Student: Which surface of the target does the binder cover?

Tutor: The target is bacterial thioredoxin, and the binder lies across a short helix, its flanking loops and a neighbouring strand. The patch mixes basic side chains with exposed hydrophobic ones. All structures and binding outcomes here are computed, and none comes from an assay.

Student: The target sequence is MLELTKDNFEKEVTKSEGLVVVDFWSESCDRCLEIMPDVKELAENYSDSAKFAKLDIKGNRRLAIGQKVLGLPSIVFYKDGEKVEHLSGEDLEIEDIENTLNEMI

The starting minibinder is QRHRKLSARERREFIELIRRFERKYGGRVGETFKNIIEWLEEKEDITFRDIETMFEFLEDLVEEEDDEEDERALREFLAAFKRLYEELKAQQ

Backbone model:
């Protein structure tokens, strides 16, 4: 999965064409860490249909807030640079992410 | 309870509080307040749990903040926000 930073977020997400799925996470978010292996597997399985990336919010919290990410885990879907869906909460399941992804491809 | 949705009035009270801080503080912290207001306006349903989660998220921002003026502004906001949260929760 592509590592996002303040320096590449615009290029890779908001100025990028196509479907981009961003995993907003942190080391202090247990649920984020628990689902990350499943998100990575999903990224591999859908690599021809979507670009998957991750953003560690440590040191990037203002950037996350600017994307209306005010809680973790958060999986945000962008199509042609526009935010089109936002999944969040500790009850988030990988099936929710995959179902949402399939609605967009 | 924490899963209860905010009423339209309760949502407005949170937004009005945040707007007072947005007007008082500019720059990066003012932009932060603007984004929180937009989040509150855009989200279809907001629960007290969502507000609590946001509060905790912003507490972490304060701890990460290295600009003293921004830190003070955020701490002042969070104190006022917590008081409003407790007042509205107690009305149940």
């Amino acid at each position: 999965m592509l590592e996002l930073t303040k320096d590449n977020f615009e290029k890779e997400v908001t100025k990028s064409e196509g479907l981009v799925v961003v995993d907003f996470w942190s080391e202090s978010c247990d649920r984020c860490l628990e689902i990350m292996p499943d998100v990575k597997e999903l990224a591999e399985n859908y690599s021809d249909s979507a670009k998957f990336a991750k953003l560690d919010i440590k040191g990037n919290r203002r950037l996350a807030i600017g994307q209306k990410v005010l809680g973790l885990p958060s999986i945000v879907f962008y199509k042609d640079g526009e935010k089109v869906e936002h999944l969040s909460g500790e009850d988030l399941e990988i099936e929710d992410i995959e179902n949402t992804l399939n609605e967009m491809i | 309870q924490r899963h209860r949705k905010l009423s339209a009035r309760e949502r407005r009270e949170f937004i009005e509080l945040i707007r007072r801080f947005e007007r008082k503080y500019g720059g990066r912290v003012g932009e932060t307040f603007k984004n929180i207001i937009e989040w509150l306006e855009e989200k279809e349903d907001i629960t007290f749990r969502d507000i609590e989660t946001m509060f905790e998220f912003l507490e972490d921002l304060v701890e990460e903040e290295d600009d003293e003026e921004d830190e003070r502004a955020l701490r002042e906001f969070l104190a006022a926000f917590k008081r409003l949260y407790e007042e509205l929760k107690a009305q149940q």

Each mutant is compared with the incumbent, the best binder so far. The binder's Trp39 rests on target Lys68 and Leu70. Would changing tryptophan 39 to arginine tighten or loosen the grip?

Tutor: Tighten it, by prediction, so this becomes the incumbent. Arginine keeps those contacts, reaches target His86 and hydrogen-bonds to Ser88, while binder Glu42 gains a salt bridge to target Lys83. That polar reach probably outweighs bringing another positive charge near Lys83.

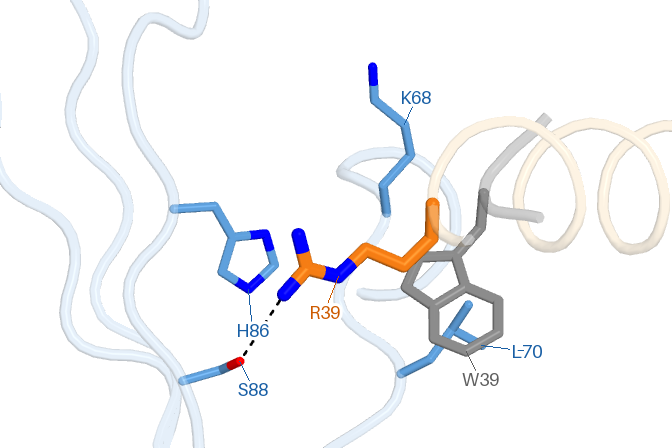
Tryptophan 39 to arginine, with the old side chain gray, the new one orange, and target Lys68, Leu70, His86 and Ser88 blue. Throughout, dashed lines are the polar contacts of just the one model drawn; the text counts only contacts that most of the models share.

Student: Binder Asp60 forms a salt bridge with target Arg61. Is aspartate 60 to glycine an upgrade or a downgrade?

Tutor: A predicted upgrade, and it is kept. Glycine hardly touches that arginine, but binder Glu64 gains a hydrogen bond to the backbone of target Gly59, and binder Leu58 meets target Leu70. Removing the side chain may let the helix settle better.

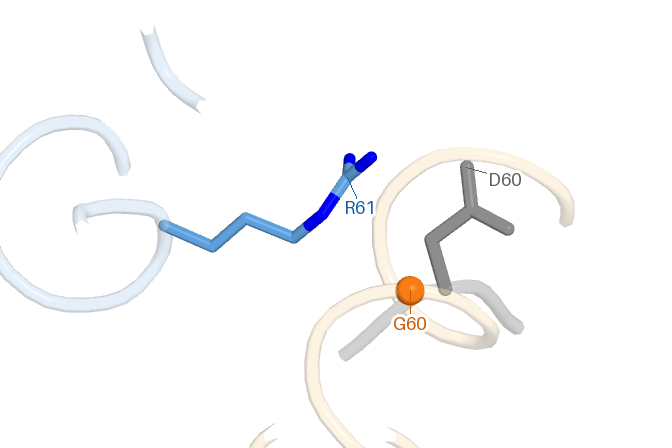
Aspartate 60 to glycine, beside target Arg61.

Student: Binder Glu64 bonds to the backbone of target Gly59 and Arg61 and pairs with that arginine's charge. Does glutamate 64 to asparagine lose affinity?

Tutor: Yes, predicted affinity falls. Asparagine makes no lasting contact, presumably because it is shorter and uncharged.

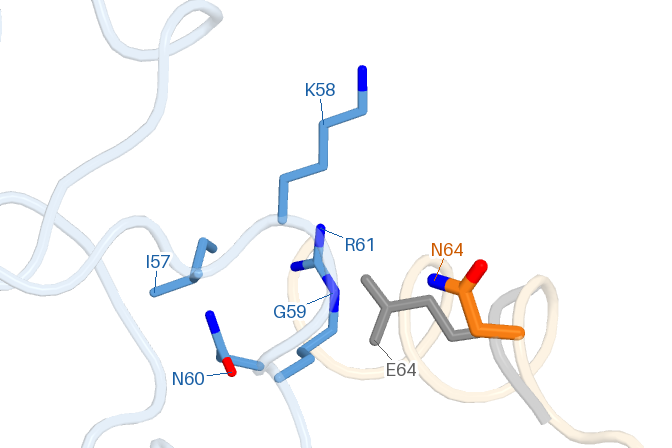
Glutamate 64 to asparagine, near target Gly59, Asn60 and Arg61.

Student: Would changing that same glutamate 64 to alanine tighten or loosen the grip?

Tutor: Loosen it greatly, in the model. Alanine also fails to hold the target, and binder Leu58 leaves target Leu70. Alanine suits helices, so the missing polar bonds are the likelier cause.

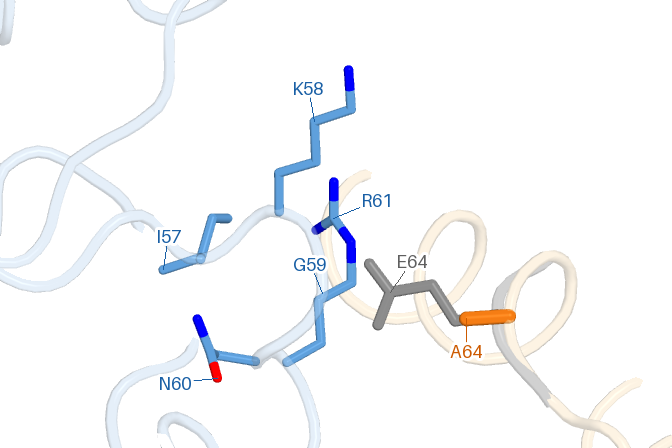
Glutamate 64 to alanine, near target Gly59, Asn60 and Arg61.

Student: Binder Ile36 leans on target Leu70. Is isoleucine 36 to aspartate an upgrade or a downgrade?

Tutor: A large computed downgrade. Aspartate only grazes target Ile65, and binder Arg39 loses target His86 and Ser88. A charge is probably costly against this hydrophobic spot.

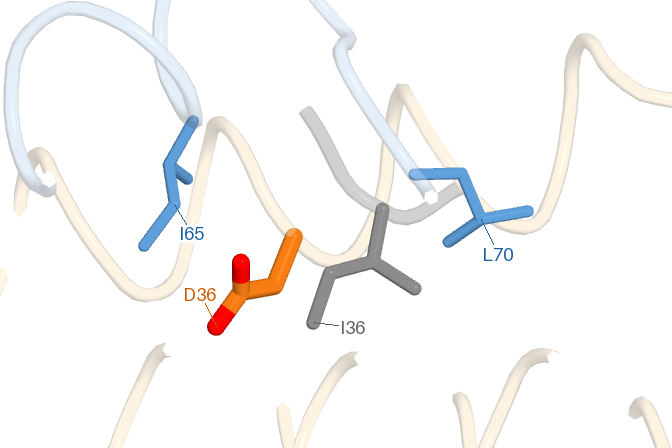
Isoleucine 36 to aspartate, with target Ile65 and Leu70.

Student: Binder Glu42 touches target Lys68 and forms the bridge to Lys83. Does glutamate 42 to isoleucine lose affinity?

Tutor: Yes, a steep loss is predicted. Isoleucine just brushes Lys68 and the bridge is gone. These lysines seem to favor an acidic partner.

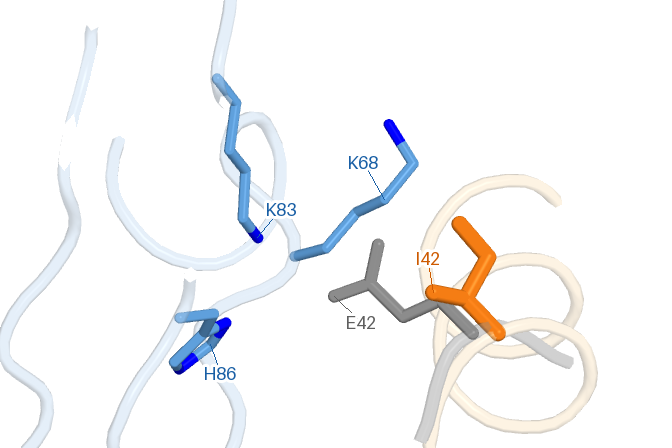
Glutamate 42 to isoleucine, with target Lys68, Lys83 and His86.

Student: Binder Arg39 spans target Lys68, Leu70, His86 and Ser88. Would arginine 39 to leucine tighten or loosen the grip?

Tutor: It is predicted to loosen, so arginine stays. Leucine keeps only Lys68 and Leu70, as tryptophan did, and the bridges from binder Glu42 and Arg49 to target Lys83 and Glu90 disappear. Hydrophobic packing alone appears to offer less here.

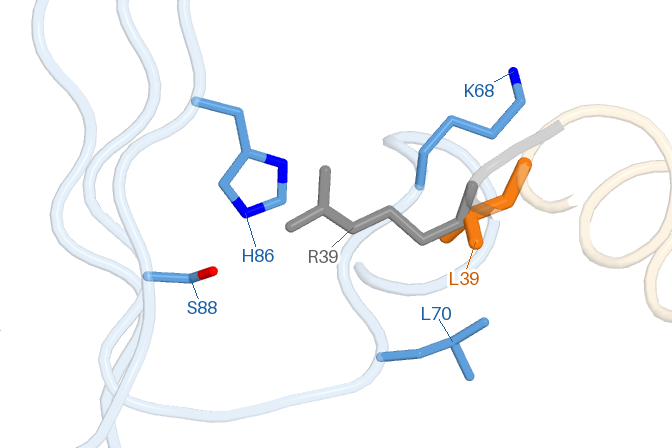
Arginine 39 to leucine, with target Lys68, Leu70, His86 and Ser88.

Student: One mutant combines glutamate 42 to alanine, lysine 43 to glutamate and leucine 58 to aspartate. The old residues respectively engage target Lys68 and Lys83, skim Ser88, and rest on Leu70. Upgrade or downgrade?

Tutor: A severe downgrade in the prediction, and the binder shifts position. Ala42 and Asp58 hold nothing, while Glu43 still skims target Ser88. Losing both a salt bridge and hydrophobic packing could explain it, but no single substitution can take the blame.

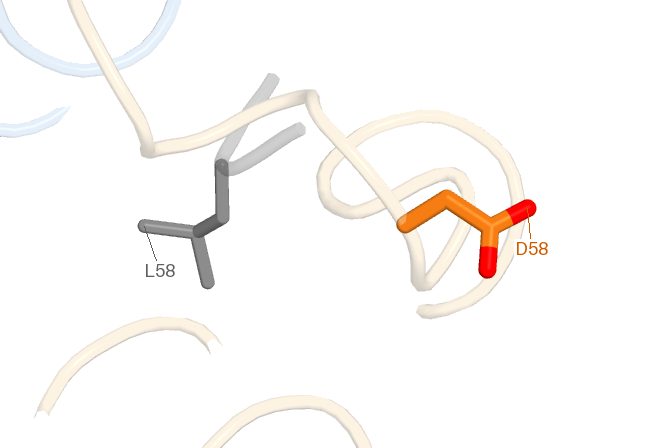
Leucine 58 to aspartate, with the old binder laid onto the new pose and no target residue close enough to draw.

Student: Another combines glutamate 10 to methionine, threonine 32 to aspartate and leucine 61 to arginine. Binder Glu10 has no steady target contact, Thr32 touches target Ile65, and Leu61 lies on target Arg61, Arg62 and Ile65. Does it lose affinity?

Tutor: No, it gains predicted affinity, and all three carry forward. Met10 stays off the target, Asp32 grazes target Arg62 and Ile65, and the new arginine keeps leucine's contacts despite the like charge nearby. Binder Glu31 now bridges to target Arg62 in place of binder Glu65. The contacts don't show which substitution helps.

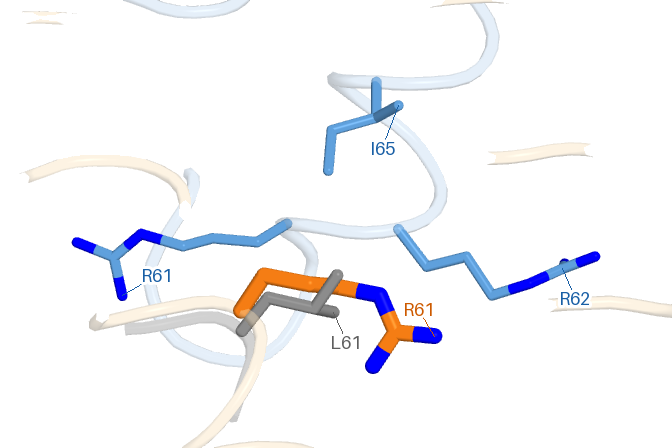
Leucine 61 to arginine, against target Arg61, Arg62 and Ile65.

Student: Would changing the binder's arginine 61 to tyrosine, over those same target residues, tighten or loosen the grip?

Tutor: Loosen it, according to the model. Tyrosine keeps the packing and even hydrogen-bonds to target Arg62. However, Glu65 replaces Glu31 again as the binder's partner for Arg62, and binder Phe57 loses target Ala64 and Val69. The ring may unsettle its neighbours.

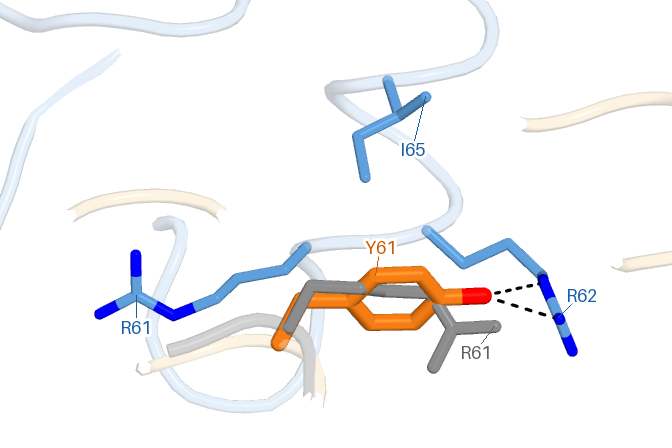
Arginine 61 to tyrosine, against target Arg61, Arg62 and Ile65.

Student: Back at binder Arg39, which reaches past target Lys68 and Leu70 to His86 and Ser88, is arginine 39 to lysine an upgrade or a downgrade?

Tutor: A predicted downgrade. Lysine keeps Lys68 and Leu70 and bonds to the Lys68 backbone, but misses His86 and Ser88, and binder Glu42 loses its bridge. Arginine's longer, branched tip seems to matter more than charge alone.

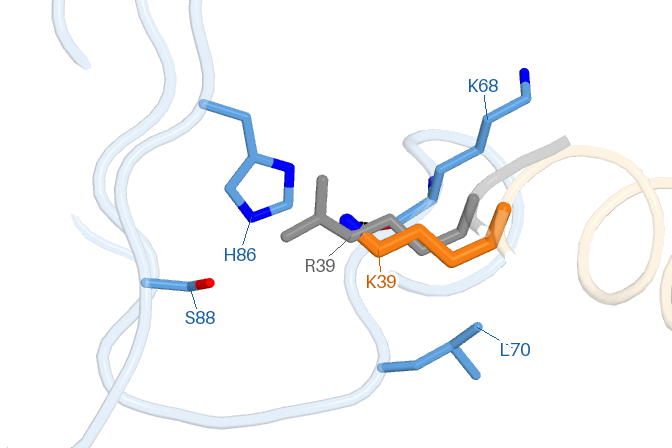
Arginine 39 to lysine, with target Lys68, Leu70, His86 and Ser88.

Student: Binder Ile15, in the first helix, makes no lasting target contact. Does isoleucine 15 to valine lose affinity?

Tutor: No, predicted affinity is preserved, and the incumbent stands. Valine is similar and also stays off the target.

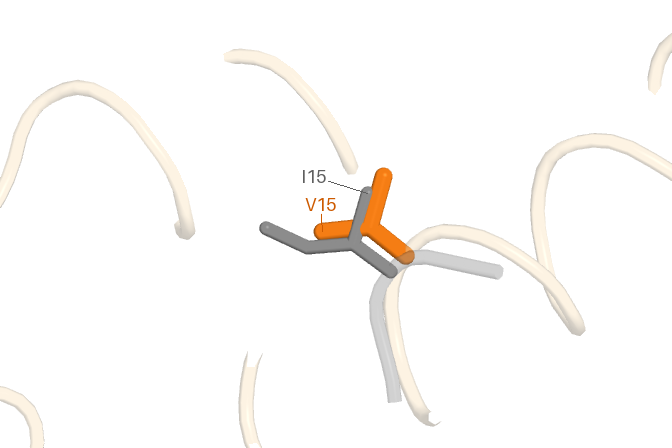
Isoleucine 15 to valine, with no target residue close enough to draw.

Student: Binder Arg28 lies against the like-charged target Arg62. Would arginine 28 to lysine tighten or loosen the grip?

Tutor: Neither, the model suggests, so arginine remains. Lysine still touches Arg62, and either long side chain apparently serves.

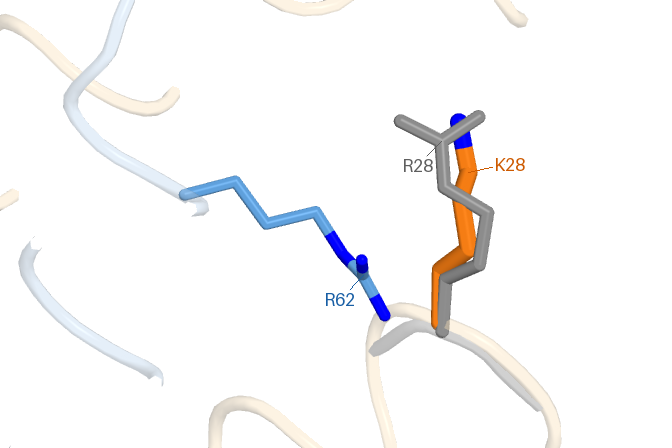
Arginine 28 to lysine, beside target Arg62.

Student: Binder Phe55 has no steady hold on the target. Is phenylalanine 55 to leucine an upgrade or a downgrade?

Tutor: Neither; a predicted sideways move, which is not kept. Leucine gains no contact, so the interface probably changes little.

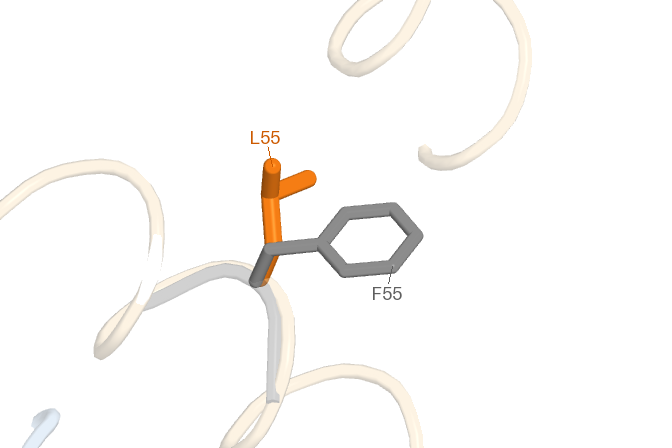
Phenylalanine 55 to leucine, with no target residue close enough to draw.

Student: Now take asparagine 35 to leucine, isoleucine 36 to methionine and glutamate 64 to serine together. Binder Asn35 touches target Ile65 and Gly66, Ile36 touches Leu70, and Glu64 holds Gly59, Asn60 and Arg61. Is affinity lost?

Tutor: Yes, predicted affinity drops sharply, and the binder cannot be placed reliably enough to read contacts. The earlier mutants make the loss of Glu64 a suspect, though the other substitutions may contribute.

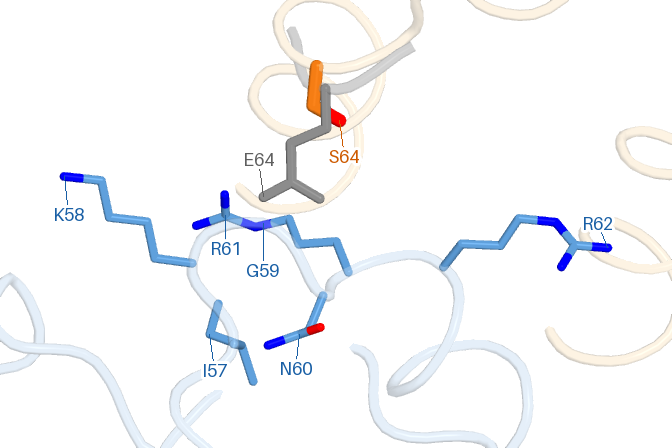
Glutamate 64 to serine, with the mutant laid onto the earlier design's pose near target Gly59, Asn60 and Arg61.

Student: Binder Met54 sits against target Leu70. Would methionine 54 to alanine tighten or loosen the grip?

Tutor: Neither, by prediction, and methionine stays. Alanine still touches Leu70, so the extra length seems dispensable.

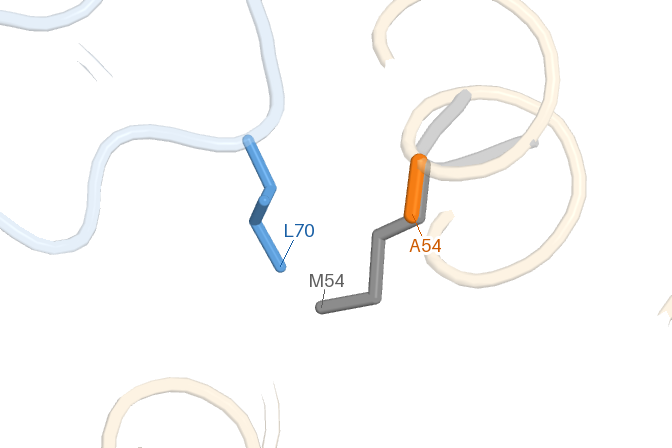
Methionine 54 to alanine, beside target Leu70.

Student: Which design comes out best?

Tutor: The one with tryptophan 39 to arginine, aspartate 60 to glycine, glutamate 10 to methionine, threonine 32 to aspartate and leucine 61 to arginine. It is predicted to bind far better than the start, with a confidently modelled interface.

Its sequence is QRHRKLSARMRREFIELIRRFERKYGGRVGEDFKNIIERLEEKEDITFRDIETMFEFLEGRVEEEDDEEDERALREFLAAFKRLYEELKAQQ

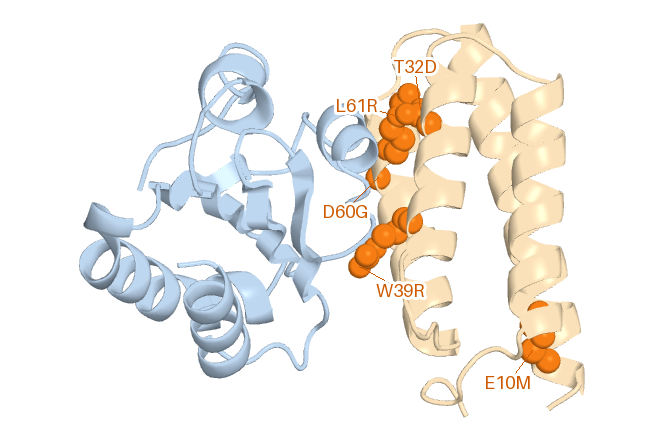
The final complex, with the target pale blue, the binder pale orange and side chains that differ from the start as orange spheres.

Student: So what does this target want from a binder?

Tutor: The predictions favor a hydrophobic centre ringed by long, charged side chains. Binder Ile36, Phe57 and Leu58 cover target Leu70, with Phe57 also on Ile65, although that phenylalanine is never varied. Around them, glutamate at binder position 64 holds target Arg61 and the adjoining backbone, and glutamate at 42 pairs with target Lys83. Arginine is favored at binder position 39, where it reaches target His86 and Ser88, and over tyrosine at 61. Glycine beats aspartate at 60, while 15, 28, 54 and 55 tolerate the substitutions tried.

The predictions argue against putting an acid against target Leu70, trading Glu42 or Glu64 for shorter, neutral residues, or assuming that lysine can stand in for Arg39.